Our target is [ribosomal protein bS18]-alanine N-acetyltransferase, with this sequence: MSLPATPQLRWSALRVDDLDALLAVENQCYSHPWTRGNFIDSMAMGYAMQLLWVDEALIGYFVAMQGVDELHLLNITVNPQHQRQGWAKVLLEQLRSWAVSVRAQAIWLEVRISNLRAQQIYLQFGFESVGLRKRYYPVSHVEREDAMVMRYLLPTTP

We start from this 64-residue minibinder: MKTPKEVYDFYIKNGKPPKNQKELEKLQKELDKAFEEGKISLQTVIIALFLFVVMLIKNGLWEF

Modelled complex:
Amino acid sequence: MSLPATPQLRWSALRVDDLDALLAVENQCYSHPWTRGNFIDSMAMGYAMQLLWVDEALIGYFVAMQGVDELHLLNITVNPQHQRQGWAKVLLEQLRSWAVSVRAQAIWLEVRISNLRAQQIYLQFGFESVGLRKRYYPVSHVEREDAMVMRYLLPTTP
Amino acid sequence: MKTPKEVYDFYIKNGKPPKNQKELEKLQKELDKAFEEGKISLQTVIIALFLFVVMLIKNGLWEF
Repeated sequence: MSLPATPQLRWSALRVDDLDALLAVENQCYSHPWTRGNFIDSMAMGYAMQLLWVDEALIGYFVAMQGVDELHLLNITVNPQHQRQGWAKVLLEQLRSWAVSVRAQAIWLEVRISNLRAQQIYLQFGFESVGLRKRYYPVSHVEREDAMVMRYLLPTTP
Repeated sequence: MKTPKEVYDFYIKNGKPPKNQKELEKLQKELDKAFEEGKISLQTVIIALFLFVVMLIKNGLWEF
């Protein structure tokens, strides 16, 4: 039996032409998805953004805001059709590589207290819980929920 | 004040950053009002508050 072809991974920045595909994924994943305008604003502000493609399928993406010596992970998403296949770790590894390239000392995120799966993924990756954000701001129809603030410390750069 | 960073910087530069969790809750109510009035987006509120929480933790001003 011949060996199957290796899937081709491709990373890209977010472009306007990608927004329809990205929003199709985003809208499936969250009760309060980012809007088209939020992604356009992120592009305009120069946030660290990468999309992961396998063949022609959008697998996932991240959006991070760069501070002085740190990154703030604002959105990390895996396409529901491709979840539970280790892609979240692949996205986090790419984000870590980005953080190293810009000499960030830490990556920060917050995650809903009820999202136990994401919390375990972050803990296994090496994030640590460093705070609890009480009474997270709701949309007018959303219950308030606490968020865990987590931090990943990057190795000291030479 | 449109982007999360512009909101954050406004409070930092004008000497009004929250100094503890109680002041952050007060700030959250101000941003909630701005969102309800259509002046900023919901994501701007969420992200700006996230930046303030990180600031408080880094400065040892967060009670957990």

Every structure and outcome here is a computed prediction, not an experimental measurement.

We begin with p.Ile46Val/p.Lys58Ser, and the predicted hold of the binder on the target is essentially unchanged. Both positions lie in the binder's helix 3. Valine keeps the packing that Ile46 has on target Tyr136 and adds a backbone hydrogen bond to it. Serine gives up the salt bridge from Lys58 to target Glu70 and only grazes target Trp108. A gain may be offsetting a loss, or neither may matter much. The starting sequence remains our working design.

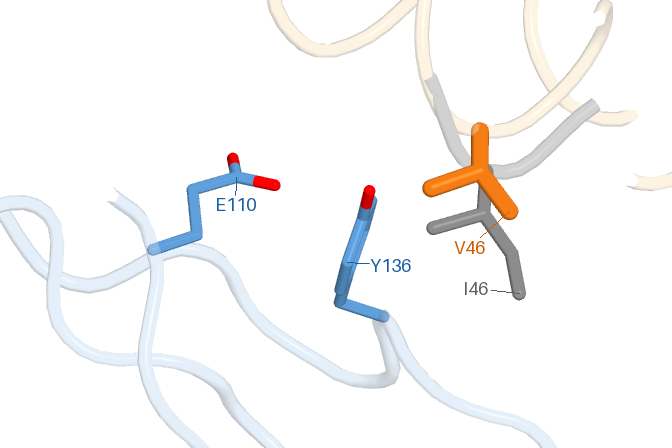
Here is p.Ile46Val, with the old side chain in gray, the new one in orange, and target Glu110 and Tyr136 in blue. Throughout, dashed lines are the polar contacts of just the one model drawn; a bond that most other predictions lack is treated as absent in the text.

According to the prediction, p.Trp62Phe/p.Phe64Pro makes the binder better at holding the target. In the binder's C-terminal loop, Trp62 rests on target Leu132 and Arg133, and Phe64 on target Gly131 and Leu132. Afterward, Phe62 covers that whole stretch, while Pro64 hardly reaches it. Perhaps one smaller ring fits here better than two aromatic side chains, though we cannot credit either mutation alone. Both enter the working design.

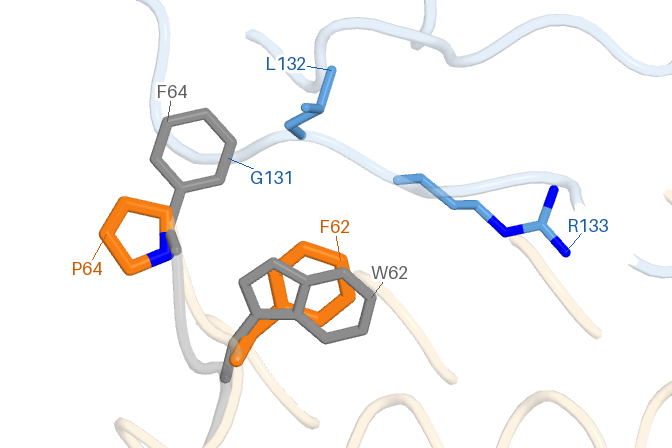
We see p.Trp62Phe/p.Phe64Pro beside target Gly131, Leu132 and Arg133.

The p.Lys5Phe variant shows reduced predicted binding. In helix 1, Lys5 only brushes target Met65. Phenylalanine packs against it, and binder Ile47 now does too, but binder Pro4 loses target Met45. The ring may gain its hydrophobic contact by unsettling the start of the helix. We keep lysine.

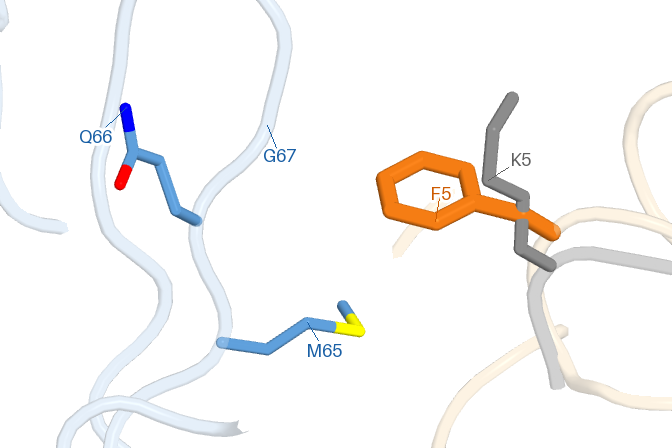
This is p.Lys5Phe with target Met65, Gln66 and Gly67.

The helix 3 mutation p.Phe50His in the binder is predicted to strengthen binding. Phe50 sits among target His72, Leu74, Trp108, Leu109 and Glu110. Histidine keeps all that packing except on Leu74, and adds hydrogen bonds to His72 and Glu110. The likely lesson is that this pocket is partly polar, and the ring nitrogens of histidine satisfy groups that phenylalanine can only cover. His50 joins the working design.

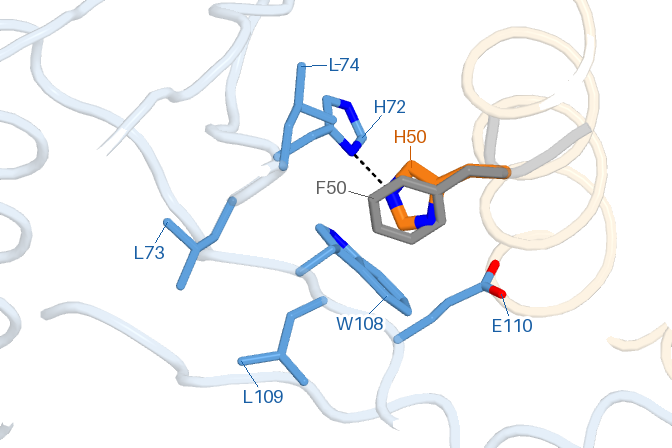
Around p.Phe50His we see target His72, Leu74, Trp108, Leu109 and Glu110.

What p.His50Tyr does to modelled binding is weaken it. Tyrosine packs on the same residues and still bonds to target His72, but it trades the hydrogen bond to target Glu110 for one to the backbone of target Trp108. Elsewhere, binder Gln43 gains target Trp34, and binder Pro4 loses target Met45. Of the three rings tried, only histidine bonds to Glu110, which may explain its advantage, along with its smaller size. His50 stays.

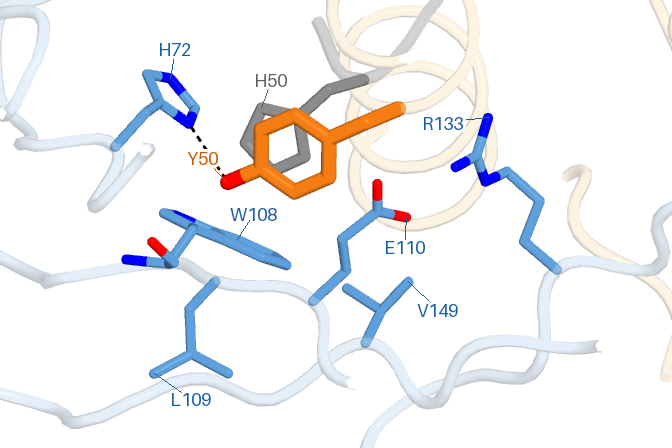
Here p.His50Tyr appears with target His72, Trp108, Leu109 and Glu110.

Should the binder carry p.Val54Leu/p.Phe62Gly, its affinity is expected to fall sharply. Val54, in helix 3, touches target His72 and Trp108, whereas leucine keeps only Trp108. In the loop, glycine has no side chain to replace Phe62 on target Gly131, Leu132 and Arg133. A new contact between binder Ile47 and target Met65 does not compensate. The missing ring, the longer leucine or both could be responsible, and we take neither mutation.

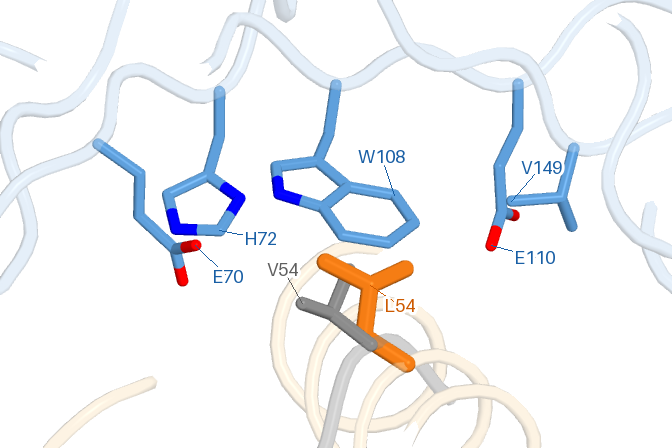
This view shows p.Val54Leu near target Glu70, His72 and Trp108.

With p.Gln28Tyr, the computed hold on the target tightens. From helix 2, Gln28 hydrogen-bonds to target Arg133 and the backbone of target Tyr136. Tyrosine instead lies against target Tyr136 and Tyr137 and bonds to the backbone of target Pro138. The binder shifts its position, and its Leu24 now meets Tyr136 too. This aromatic target loop seems to suit a side chain offering both a broad ring and a hydrogen bond. We carry Tyr28 forward.

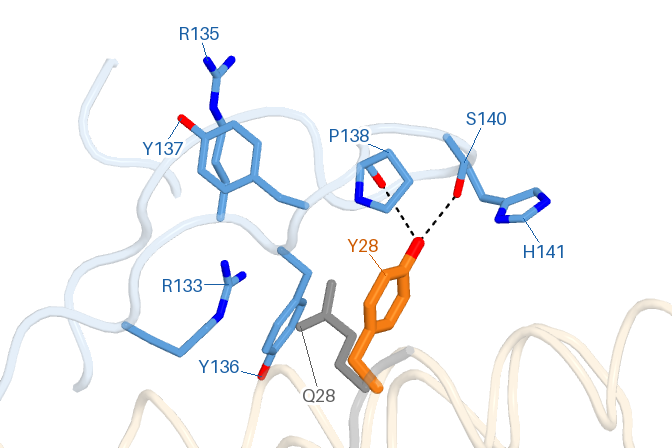
We see p.Gln28Tyr with target Arg133, Tyr136, Tyr137 and Pro138.

In the next step, p.Leu24Phe makes the binder worse at holding the target, according to the prediction. Leu24, in helix 2, leans on target Tyr136, but phenylalanine finds no lasting contact. Binder Leu49 also loses Tyr136, and binder Phe62 loses target Gly131 and Arg133, although binder Tyr28 gains a hydrogen bond to the backbone of target Tyr137. The larger ring appears to disturb packing well beyond its own site, so leucine remains.

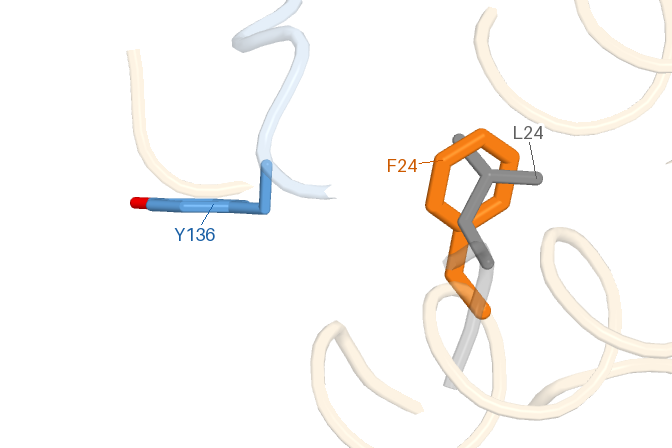
Here is p.Leu24Phe beside target Tyr136.

The p.Pro64Ile variant shows about the same predicted binding. At the very end of the binder's chain, neither proline nor isoleucine stays in contact with the target, so the hydrophobic side chain presumably has nothing to work with. The working design keeps Pro64.

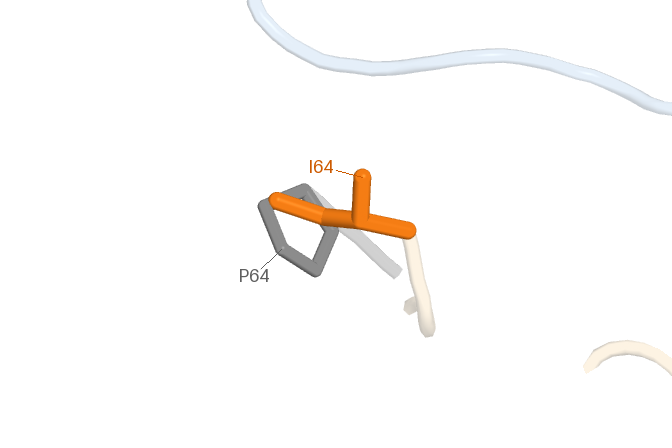
This is p.Pro64Ile, with no target residue near enough to draw.

The helix 3 pair p.Leu49Ala/p.Leu51Phe in the binder is predicted to weaken binding greatly. Alanine loses the contact that Leu49 makes with target Tyr136, while Phe51 meets the same target residues as Leu51, Met65 and His72. Binder Leu42 picks up target Val139, and binder Pro4 leaves target Met45. We may be seeing a gap at 49, crowding at 51, or both, and this step cannot separate them. Both leucines stay.

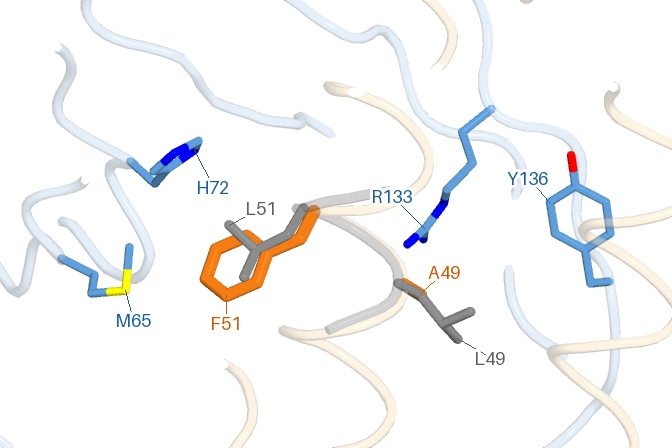
We see p.Leu49Ala/p.Leu51Phe with target Met65, His72, Arg133 and Tyr136.

What p.Leu42Glu does to computed binding is leave it much as it is. Leu42, early in helix 3, rests on target His141 and Val142, while glutamate just skims Val142. Binder Ile46 gains target Arg144, and binder Tyr28 loses target Tyr137. The leucine's packing looks dispensable, but with no gain we leave the working design alone.

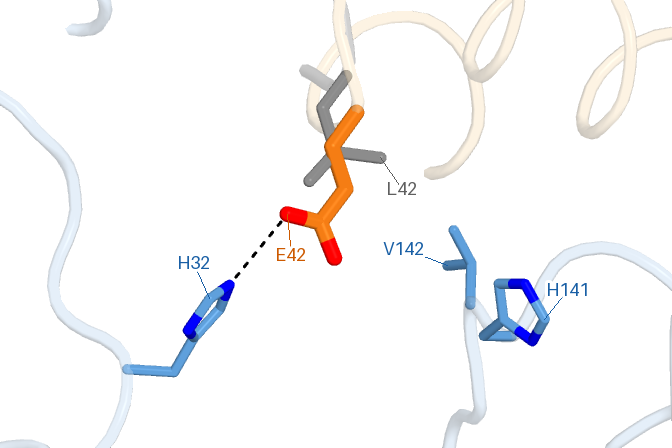
Here p.Leu42Glu appears with target His32, His141 and Val142.

Should the binder carry p.Glu25Tyr, its affinity is expected to hold roughly steady. Glu25, in helix 2, scarcely reaches target Tyr136 and Tyr137. The new ring does settle on Tyr136, but binder Leu24 loses that same residue, and binder Tyr28 loses Tyr137. Even with binder Ile46 reaching target Arg144, this looks like an even exchange of contacts. We keep Glu25.

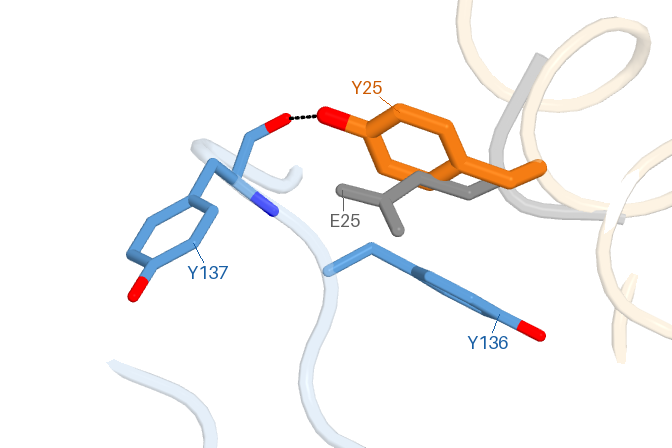
This view shows p.Glu25Tyr beside target Tyr136 and Tyr137.

With p.Leu49Arg, the predicted hold loosens. Arginine preserves this helix 3 position's packing on target Tyr136 and adds a salt bridge to target Glu143. But the binder moves: its Asp32 and Phe35 gain target Tyr136 and Val139, while its Leu24, Tyr28 and His50 lose target Tyr136, Tyr137 and Leu109, respectively. The new salt bridge apparently does not pay for the disrupted packing, and Leu49 stays.

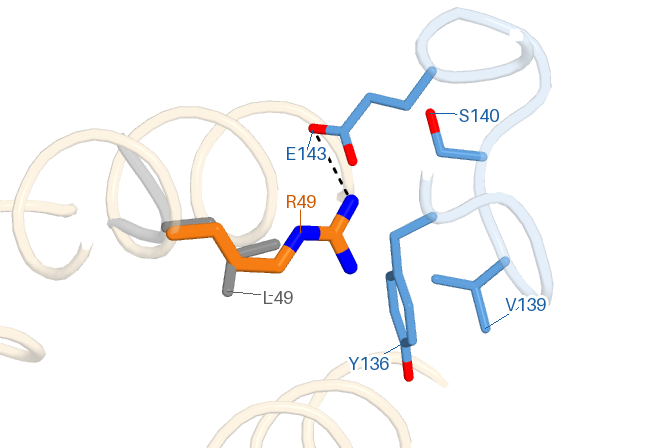
Around p.Leu49Arg we see target Tyr136, Val139, Ser140 and Glu143.

According to the prediction, p.Leu42Thr makes the binder no better or worse at holding the target. The shorter threonine keeps target Val142 and lets go of target His141. As with glutamate, this end of helix 3 seems to tolerate a polar side chain without profiting from it. We continue with leucine.

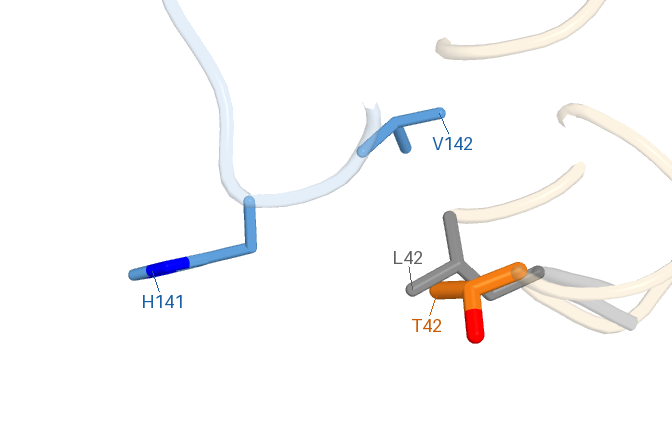
Here is p.Leu42Thr beside target His141 and Val142.

The p.Ile47Ser variant shows reduced binding in the prediction. Binder Ile47 presses on target Leu74 from helix 3, whereas serine makes only glancing contact with target Met65 and Leu74. Binder Gln43 gains a hydrogen bond to target Trp34, but binder Pro4 and Tyr28 lose target Met45 and Tyr137, respectively. A small polar group probably leaves this hydrophobic patch poorly covered. We retain isoleucine.

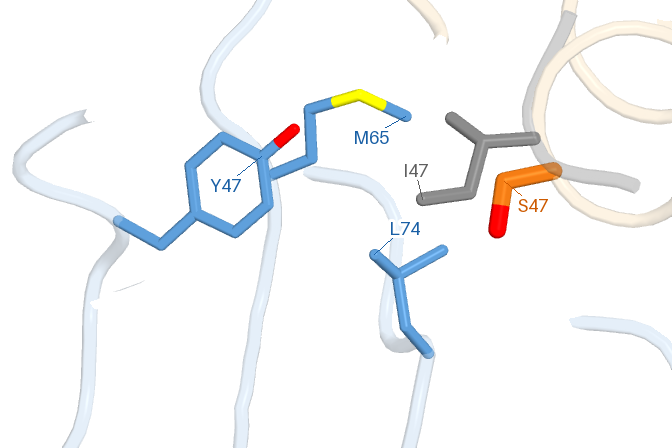
We see the binder's p.Ile47Ser with the target's Tyr47, Met65 and Leu74.

The double mutation p.Tyr28Gln/p.Leu42Pro in the binder is modelled to weaken binding. In helix 2, glutamine swaps the tyrosine's contacts for hydrogen bonds to target Arg133 and the backbone of target Arg135. In helix 3, proline has no stable target contact. The binder repositions, its Asp32 forming a salt bridge with target Arg144 as its Leu24 loses target Tyr136 and its Phe62 loses target Arg133. Undoing the earlier gain at 28 plausibly contributes, though proline may also strain its helix. Neither mutation is kept.

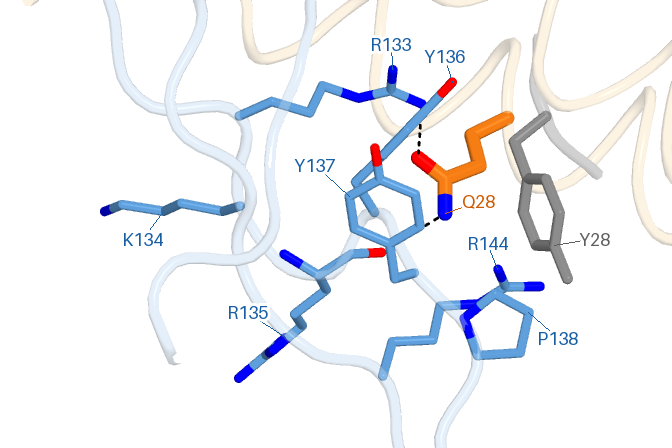
This is p.Tyr28Gln with target Arg133, Arg135, Tyr136, Tyr137 and Pro138.

What p.Ile46Leu does to predicted binding is leave it about the same. Ile46, in helix 3, lightly brushes target Val142 and Glu143, and leucine leans on target Arg144 instead. That new contact brings no evident benefit, so the working design keeps isoleucine.

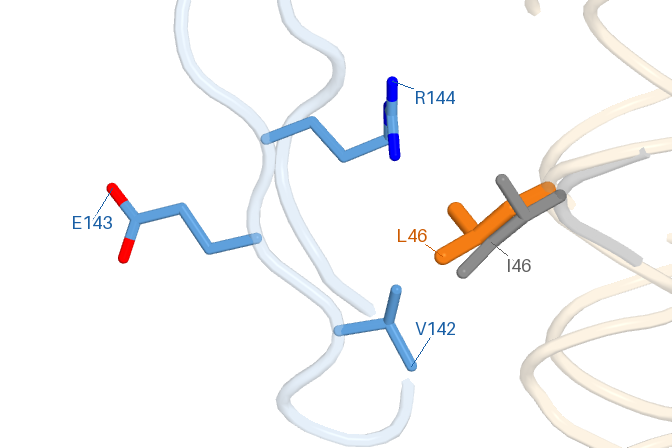
Here p.Ile46Leu appears with target Val142, Glu143 and Arg144.

Should the binder carry p.Ile47Asn/p.Lys58Tyr, its computed affinity falls steeply. Both sites are in helix 3. Asparagine still touches target Leu74, but brings a polar amide to a hydrophobic patch. Tyrosine keeps the packing on target Trp108 and adds a hydrogen bond there, while giving up the lysine's salt bridges to target Asp69 and Glu70. The binder shifts, its Asp32 pairing with target Arg144 as its Pro4 and Ile57 lose target Met45 and Val149. Serine was costly at 47 and tolerated at 58 in an earlier pair, which casts suspicion on asparagine, but the bulky tyrosine could also hurt. We adopt neither.

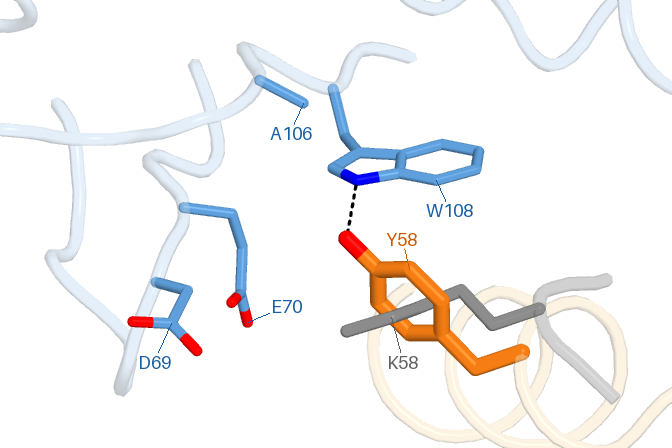
This view shows p.Lys58Tyr near target Asp69, Glu70 and Trp108.

With p.Lys29Arg/p.Leu49Val, the modelled hold is practically unchanged. In helix 2, arginine just grazes target Tyr137, as lysine does. In helix 3, valine trades the leucine's packing on target Tyr136 for faint contact with target Arg133 and Tyr136. So position 49 seems to tolerate a somewhat smaller hydrophobic side chain, at least in this pairing. The working design stays as it is.

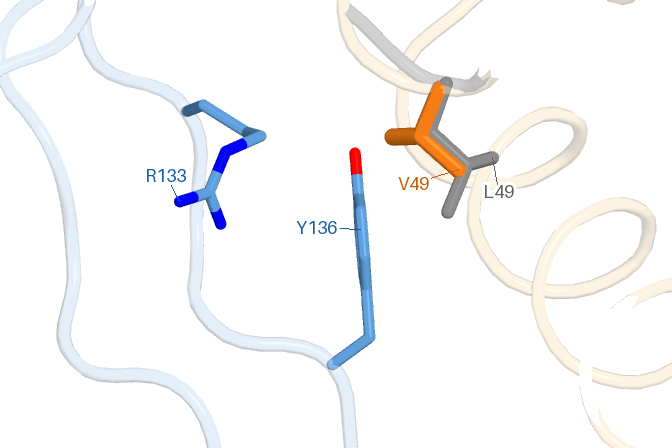
Here is p.Leu49Val beside target Arg133 and Tyr136.

Our best design therefore carries p.Gln28Tyr/p.Phe50His/p.Trp62Phe/p.Phe64Pro. It is predicted to bind far better than the starting design, and its interface is modelled with confidence.

Its sequence is: MKTPKEVYDFYIKNGKPPKNQKELEKLYKELDKAFEEGKISLQTVIIALHLFVVMLIKNGLFEP

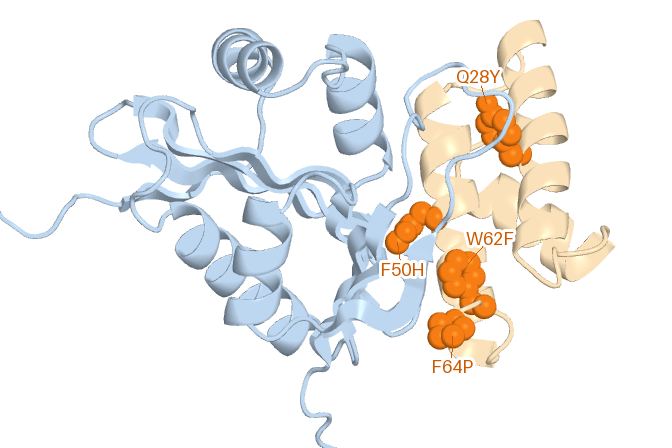
The whole final complex shows the target in pale blue, the binder in pale orange, and side chains that differ from the start as orange spheres.

So what does this target want from a binder? The predictions favor a largely hydrophobic helix 3 with histidine at 50, hydrogen-bonding to target His72 and Glu110. Around it, binder Ile47, Leu51, Val53, Val54 and Ile57 cover a surface that includes target Met65, Leu74, Trp108 and Val149. Binder Lys58 pairs with target Asp69 and Glu70, though we have not shown that it is essential. For the target loop around Tyr136, the predictions favor tyrosine at binder position 28, supported by leucine at 24 and an aliphatic side chain at 49. They also favor a tail with Phe62 and Pro64, the ring lying along target Gly131 to Arg133. Binder positions 25, 42, 46 and 64 allow some variation.

The predictions argue against phenylalanine at 5 or 24, a larger ring at 50, serine at 47 and arginine at 49. The largest predicted losses come from paired mutations at 54 and 62, at 49 and 51, and at 47 and 58, where individual blame remains open. Throughout, a new contact appears most useful when it leaves the surrounding packing intact.